Target, a DUF2007 domain-containing protein from a Syntrophomonadaceae bacterium (possibly a single domain of it): MNCPQCKQRLTSQSLTCANCGYDINSANWVLLTKVYPPNDLVIESLLISYGILHKMIRHDIPQMPVTVGPLAEVKVMVPEQVLSEAQALLEEMSQESE

Starting binder, a 121-residue nanobody: EVQLVESGGGLVQPGGSLRLSCAASGSTSGTFFSAWYRQAPGKGRELVAGIFSNGNIYYADSVKGRFTISRDNAKNTLYLQMNSLRPEDTAVYYCAFIKPRGSITDLYHYWGQGTLVTVSS

Modelled complex:
Amino acid sequence: MNCPQCKQRLTSQSLTCANCGYDINSANWVLLTKVYPPNDLVIESLLISYGILHKMIRHDIPQMPVTVGPLAEVKVMVPEQVLSEAQALLEEMSQESE
Amino acid sequence: EVQLVESGGGLVQPGGSLRLSCAASGSTSGTFFSAWYRQAPGKGRELVAGIFSNGNIYYADSVKGRFTISRDNAKNTLYLQMNSLRPEDTAVYYCAFIKPRGSITDLYHYWGQGTLVTVSS
Repeated sequence: MNCPQCKQRLTSQSLTCANCGYDINSANWVLLTKVYPPNDLVIESLLISYGILHKMIRHDIPQMPVTVGPLAEVKVMVPEQVLSEAQALLEEMSQESE
Repeated sequence: EVQLVESGGGLVQPGGSLRLSCAASGSTSGTFFSAWYRQAPGKGRELVAGIFSNGNIYYADSVKGRFTISRDNAKNTLYLQMNSLRPEDTAVYYCAFIKPRGSITDLYHYWGQGTLVTVSS
């Protein structure tokens, strides 16, 4: 994952960016988009592949996954600093490339 | 409109290898993501590996260094090479080709019927 402020690669165990001091625990998390399964898996993998820090907010439990109805909705949250970048990525990838 | 057929599953001992194939027929134009998912009994479907249209590749942490995804565009076939298999890799593996339906949050998913991989001594 990349630091939302300076874009340097974060270590997997650090909650603070070693380059600029950004504190991930203090991030202002904002809504990027809402998705339903199985689209949530695709969006998550896209964000991971681009190093965009995110949270997936789910209402089901791991033993009883919900794929339909209001409880199936997944909120994709990102730090405020990367919202515009993440939105631009989603718009770019929604265009037919072939 | 896209039809996907997986093959290559089977029973294998821990530490063994398998190569899964996913042959696509029909129109694959506009596919932004081609991927392998898996579903173990009693669990949800999880993303194992995928190739985005720009060439970026995703691997789940649980398979990094052991699995390799690749695509042969001439044969319209997606592959998953699975090495150093473990009992926890036991699942039905599904191929998926994914196209946007006006936005990235509204996707068409084309699925195969799955191929069973069992890792057991």

The site considered here was mostly helical, spanning target N39 to Y50 and L90 to S94, with strand residues T33 to V35 and loop residues P38 and Q95 at its margins. Numbering is sequential along each chain and follows no antibody scheme. All structures were computed, and each substitution was judged by a predicted score for the interface, not by experiment. The starting nanobody, which the model could not place with confidence, served as the first lead.

## Variant 1: L107→Q

With L107→Q in CDR3, the modelled interface improved greatly. A defined pose emerged, in which Q107 hydrogen-bonded to the backbone of target N39 and packed against target N39 and V42. Glutamine's amide probably supplied an anchor that leucine could not. This variant became the current lead.

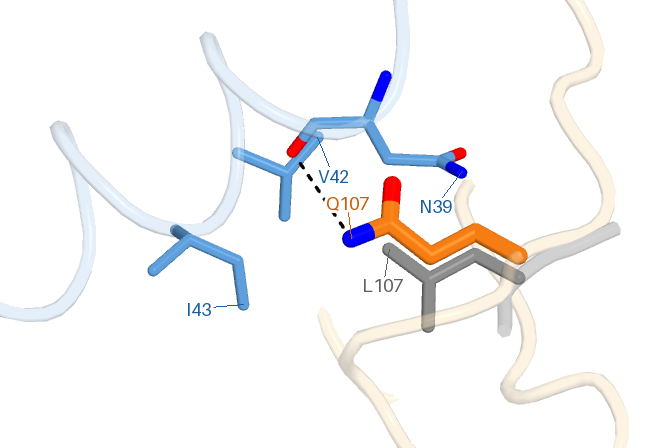
L107→Q beside target N39, V42 and I43, with the old side chain gray, the new one orange and target residues blue. Only one of the repeated predictions is pictured each time, with dashes for its possible hydrogen bonds; the text counts only contacts that most of the models share.

## Variant 2: Y58→F

Y58→F in CDR2 underperformed in silico and was dropped. Y58 had rested against target I48, whereas the phenylalanine version could not be placed reliably. Only a hydroxyl was removed, and the contacts did not explain its importance.

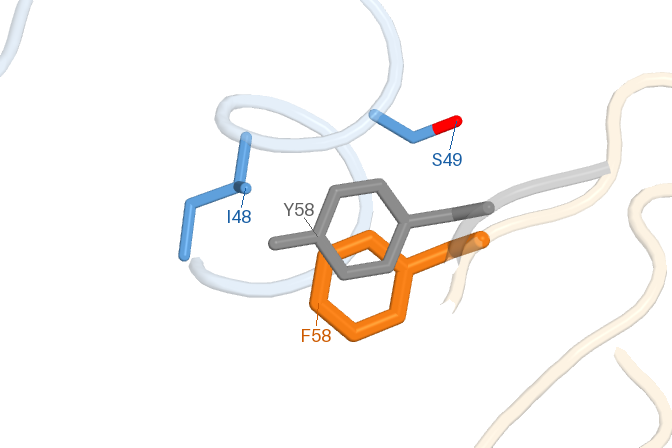
Y58→F near target I48 and S49.

## Variant 3: S53→K

S53→K in CDR2 was predicted to boost binding and joined the lead. Serine had only grazed target M93, E96 and S97. Lysine packed on target M93 and hydrogen-bonded to the backbone of target E92 and Q95, while binder N54 also gained contact with that methionine. A long chain with a positive tip plausibly suited the exposed carbonyls at this helix end.

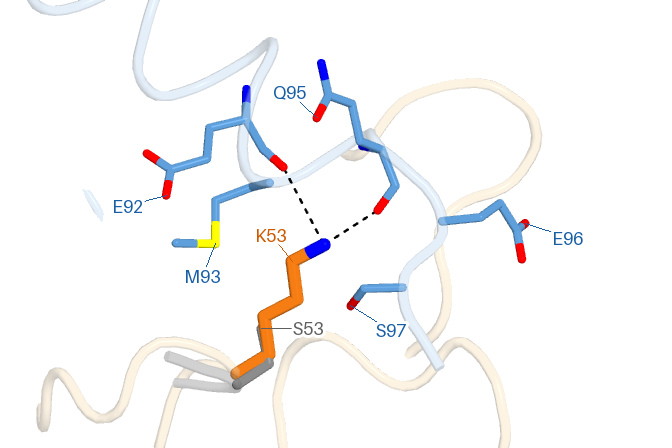
S53→K with target E92, M93, Q95, E96 and S97.

## Variant 4: F52→V

F52→V in CDR2 was inferior by the score and was not kept. The ring had lain on target S45 and L46, but valine met target Y50 in a shifted pose. Binder F32 moved onto target L46, L89 and E92, binder F32 and F33 both left target V42, and binder K53 lost its bond to the target E92 backbone. The larger ring apparently helped hold the binder in register.

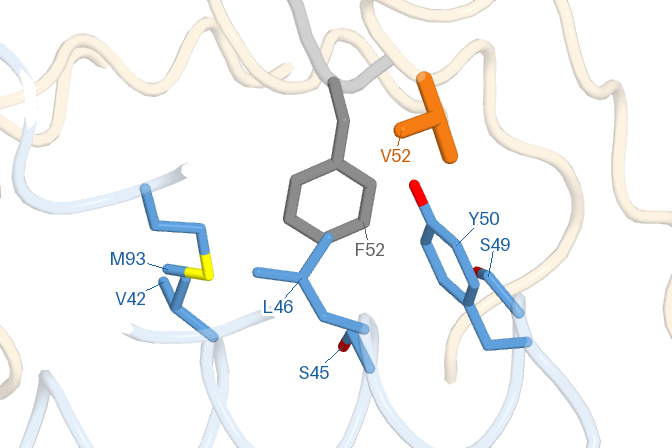
F52→V among target V42, S45, L46, S49, Y50 and M93.

## Variant 5: K53→Q

The modelled interface deteriorated sharply with K53→Q, so lysine stayed. Glutamine still packed on target M93 but made neither backbone bond, to target E92 or Q95. Its shorter, neutral side chain seemed a poor match for those carbonyls.

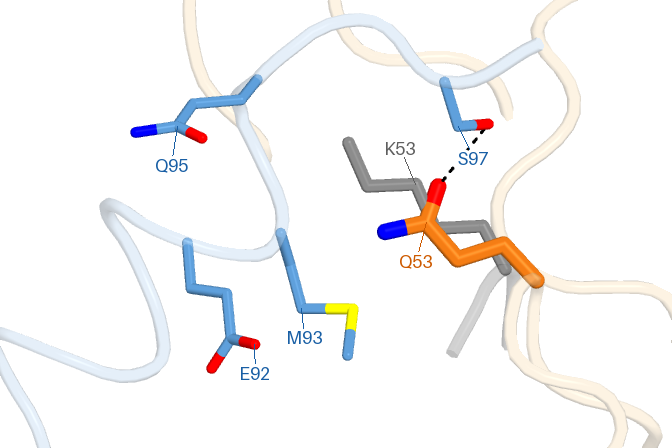
K53→Q with target E92, M93, Q95 and S97.

## Variant 6: T105→F

T105→F in CDR3 was predicted to be very harmful and was discarded. Threonine had packed on target T33 and V35, with its own backbone hydrogen-bonded to target N39. With phenylalanine no dependable pose remained, suggesting too little room for a ring beside the strand.

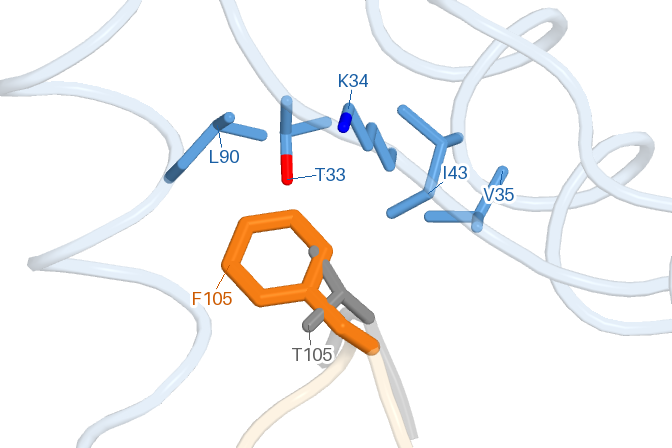
T105→F near target T33, K34, V35, I43 and L90.

## Variant 7: N54→T

N54→T in CDR2 outperformed the current lead in silico and was carried forward. Like asparagine, threonine hydrogen-bonded to target Y50 and packed on target M93. The gain appeared nearby, where binder N56 formed its own hydrogen bond to target Y50. The compact, branched threonine may have positioned the loop better.

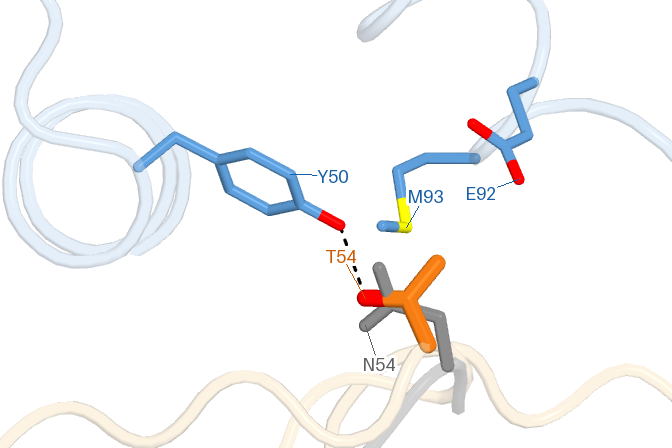
N54→T with target Y50, E92 and M93.

## Variant 8: P100→T

P100→T in CDR3 was predicted to diminish binding and was set aside. Proline had packed on target S94, while threonine merely brushed target M93 and S94. Binder F52 also lost contact with target S49, and binder I104 with target S94. Proline's rigidity may have been supporting the loop's shape.

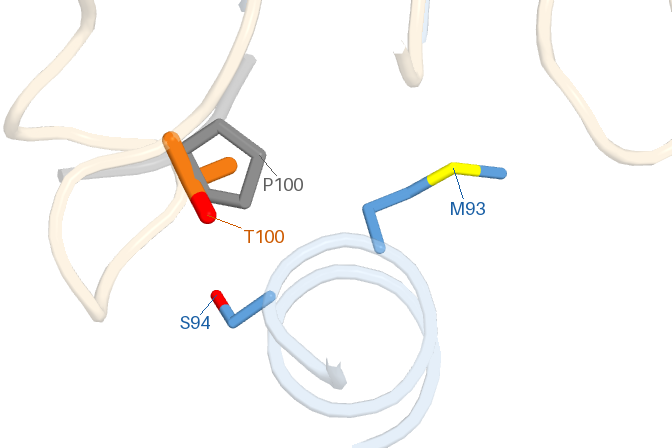
P100→T beside target M93 and S94.

## Variant 9: P100→N

P100→N underperformed in silico, and proline remained. Asparagine kept the packing on target S94 and added a hydrogen bond to the target M93 backbone, but binder F52 again came away from target S49. The new bond apparently did not make up for losing proline's constraint.

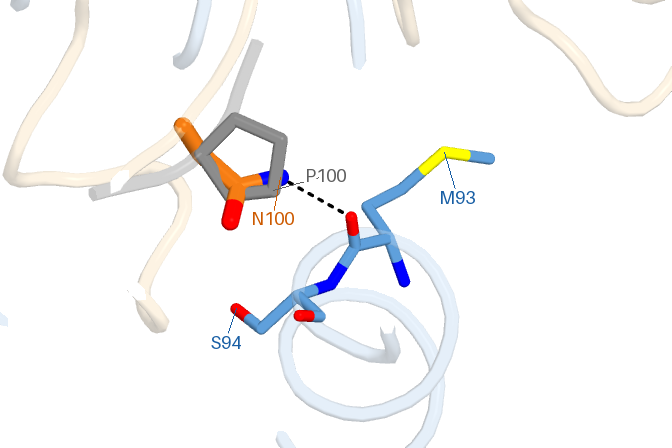
P100→N beside target M93 and S94.

## Variant 10: S103→Y

S103→Y in CDR3 was predicted to be harmless but no real help, so the lead was unchanged. Serine had scarcely reached target S94, whereas tyrosine lay against target L90 and E91. Extra contact at this probably peripheral spot brought no evident advantage.

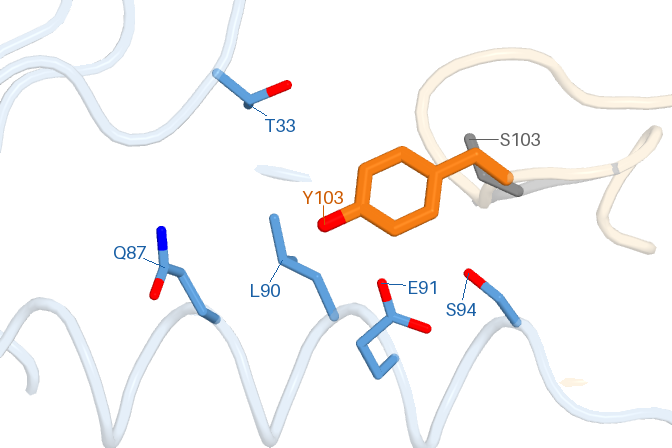
S103→Y with target T33, Q87, L90, E91 and S94.

## Variant 11: S29→G

S29→G in CDR1 left the score essentially level and was not adopted. Neither residue touched the target consistently. Binder T105 lost its packing on target V35, at no apparent cost.

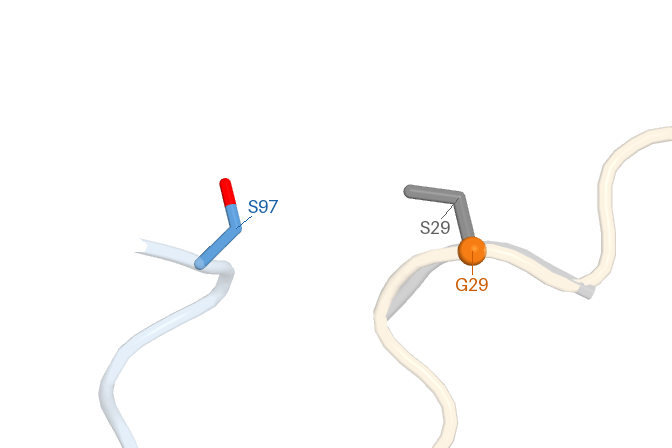
S29→G shown with target S97.

## Variant 12: T105→V

With T105→V the modelled interface held steady, and the lead kept threonine. Valine preserved the packing on target T33 and the main-chain bond to target N39, though not the contact with target V35. Set beside the phenylalanine result, this suggested that a small, branched shape mattered more than the hydroxyl.

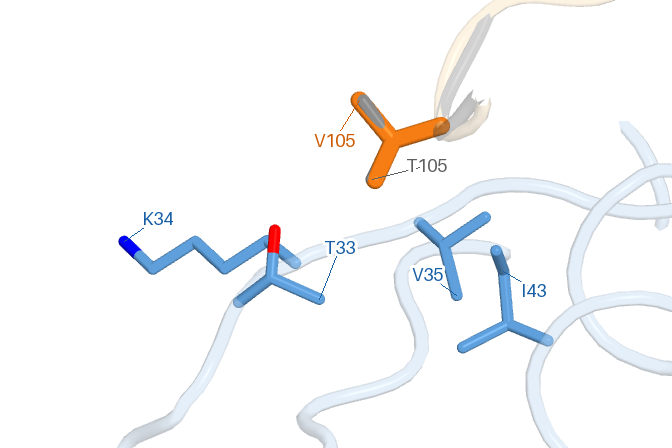
T105→V near target T33, K34, V35 and I43.

## Variant 13: F32→G

F32→G in CDR1 was far inferior by the score and was rejected. The ring had bridged target V42 and M93, and glycine made no lasting contact. CDR3 loosened too: binder I104 no longer packed on target S94, and binder Q107 lost both its bond and its packing at target N39. Emptying this hydrophobic space probably unsettled the neighbouring anchors.

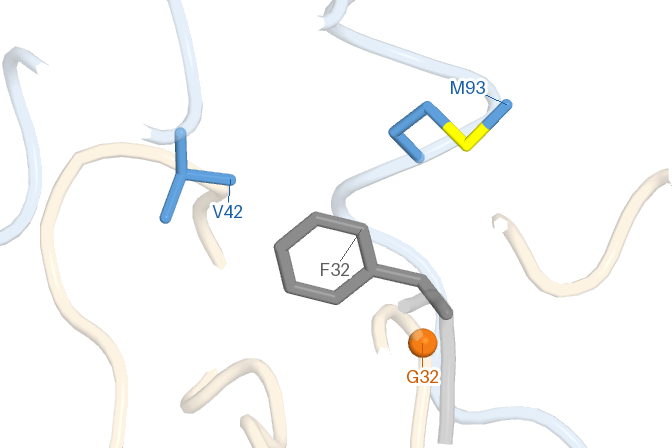
F32→G with target V42 and M93.

## Variant 14: F32→L

F32→L performed about as well as the current lead in silico, without replacing it. Leucine touched target V42 and M93 more lightly than phenylalanine had. Binder F52 gained target V42 and binder T105 traded target V35 for I43, while binder I104 lost its packing on target S94. Hydrophobic bulk seemed sufficient here, even without a ring.

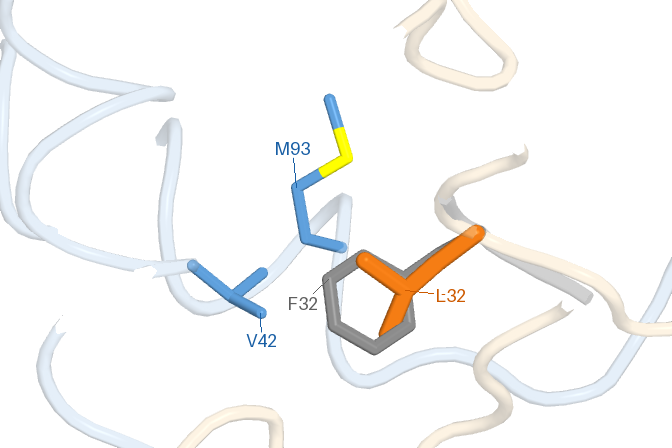
F32→L with target V42 and M93.

## Variant 15: K53→M

K53→M was predicted to be harmful and went no further. Methionine retained the packing on target M93 but could not donate hydrogen bonds to the backbone of target E92 and Q95. Together with the serine and glutamine results, this implied that both lysine's reach and its charged tip mattered.

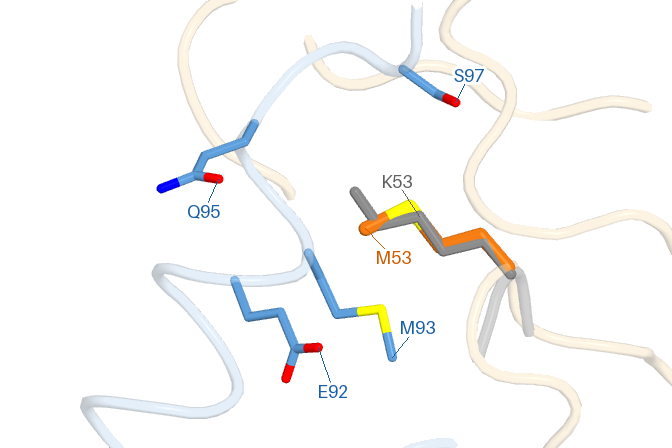
K53→M with target E92, M93, Q95 and S97.

## Variant 16: T54→E

The modelled interface deteriorated with T54→E, so threonine was retained. Glutamate still packed on target M93, but it gave up the bond to target Y50 and brought a negative charge close to target E92. Binder N56 lost its own bond to target Y50, and binder F52 left target M93. Charge repulsion likely contributed to the disruption.

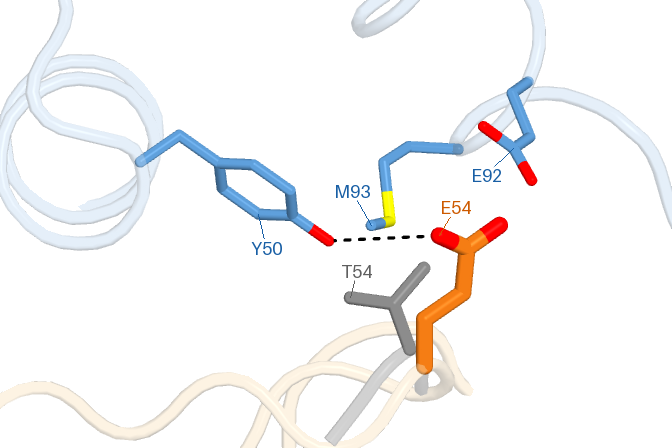
T54→E with target Y50, E92 and M93.

## Variant 17: P100→Y

P100→Y was predicted to diminish binding substantially and was dropped. Tyrosine kept contact with target S94 and reached target E96, but hydrogen bonds disappeared between binder N56 and target Y50 and between binder Q107 and the target N39 backbone. Added bulk may have compounded the loss of proline's rigidity.

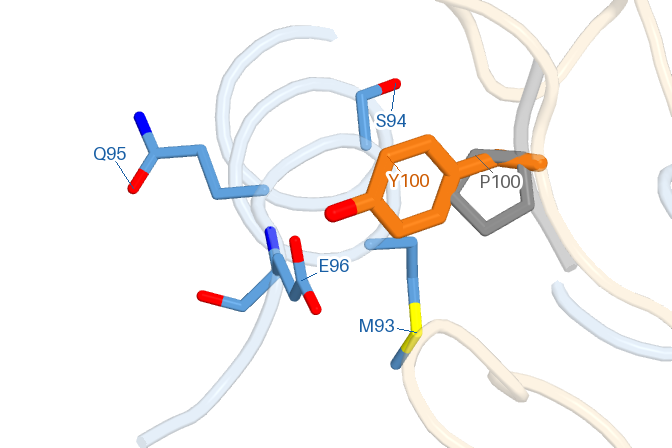
P100→Y near target M93, S94, Q95 and E96.

## Variant 18: F33→L

F33→L in CDR1 underperformed badly in silico and was not taken up. Phenylalanine had packed on target V42, which leucine only skimmed, and binder N56 lost its bond to target Y50. Unlike its neighbour at binder position 32, this position appeared to need the ring's size or flat shape.

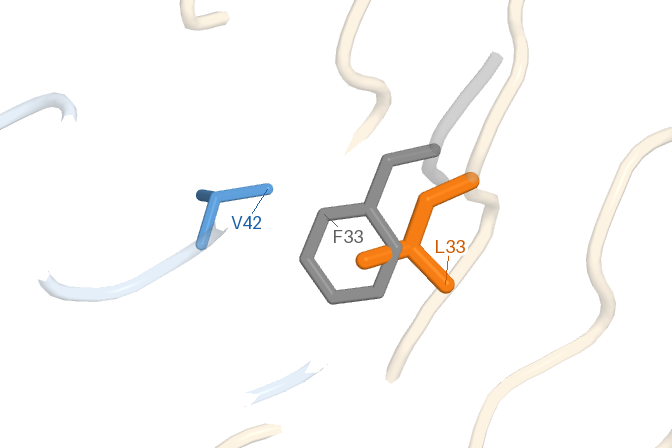
F33→L beside target V42.

## Variant 19: I104→Y

I104→Y in CDR3 was markedly inferior by the score, leaving the lead as it was. Isoleucine had nestled among target I43, L90, M93 and S94, with its backbone hydrogen-bonded to the last of these. The tyrosine version had no credible pose, probably because the large, polar-tipped ring did not fit between the helices.

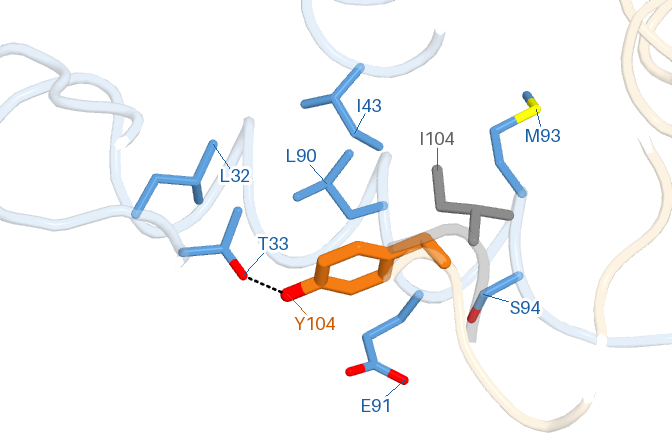
I104→Y among target L32, T33, I43, L90, E91, M93 and S94.

## The resulting design

The best design was variant 7, combining L107→Q, S53→K and N54→T: EVQLVESGGGLVQPGGSLRLSCAASGSTSGTFFSAWYRQAPGKGRELVAGIFKTGNIYYADSVKGRFTISRDNAKNTLYLQMNSLRPEDTAVYYCAFIKPRGSITDQYHYWGQGTLVTVSS

It was far superior to the start by the score, although its predicted interface reached only moderate confidence.

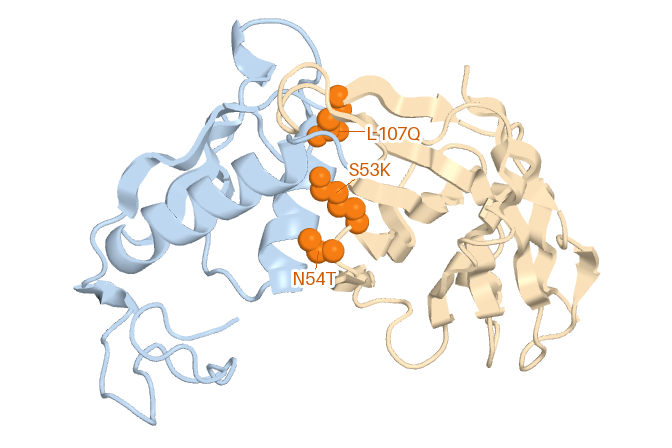
The whole final complex, with the target pale blue, the binder pale orange and side chains that differ from the start as orange spheres.

## What this target wants

The predictions favored hydrophobic coverage of target V42, I43, L46, L90 and M93. On the binder, that meant phenylalanine at 33 and 52, phenylalanine or leucine at 32, and isoleucine at 104. Proline was preferred at 100, tyrosine at 58, and a small, branched residue at 105.

Around that core, the models favored well-placed hydrogen bonds: binder Q107 to the target N39 backbone, binder K53 to the backbone of target E92 and Q95, and binder T54 and N56 to target Y50. Binder positions 29 and 103 tolerated the changes tried.

The predictions argued against aromatic rings at binder 100, 104 and 105, glycine at 32, smaller side chains at 33 and 52, neutral replacements for K53, and a negative charge at 54 beside target E92. New contacts did not improve the modelled interface when they came at the expense of these anchors.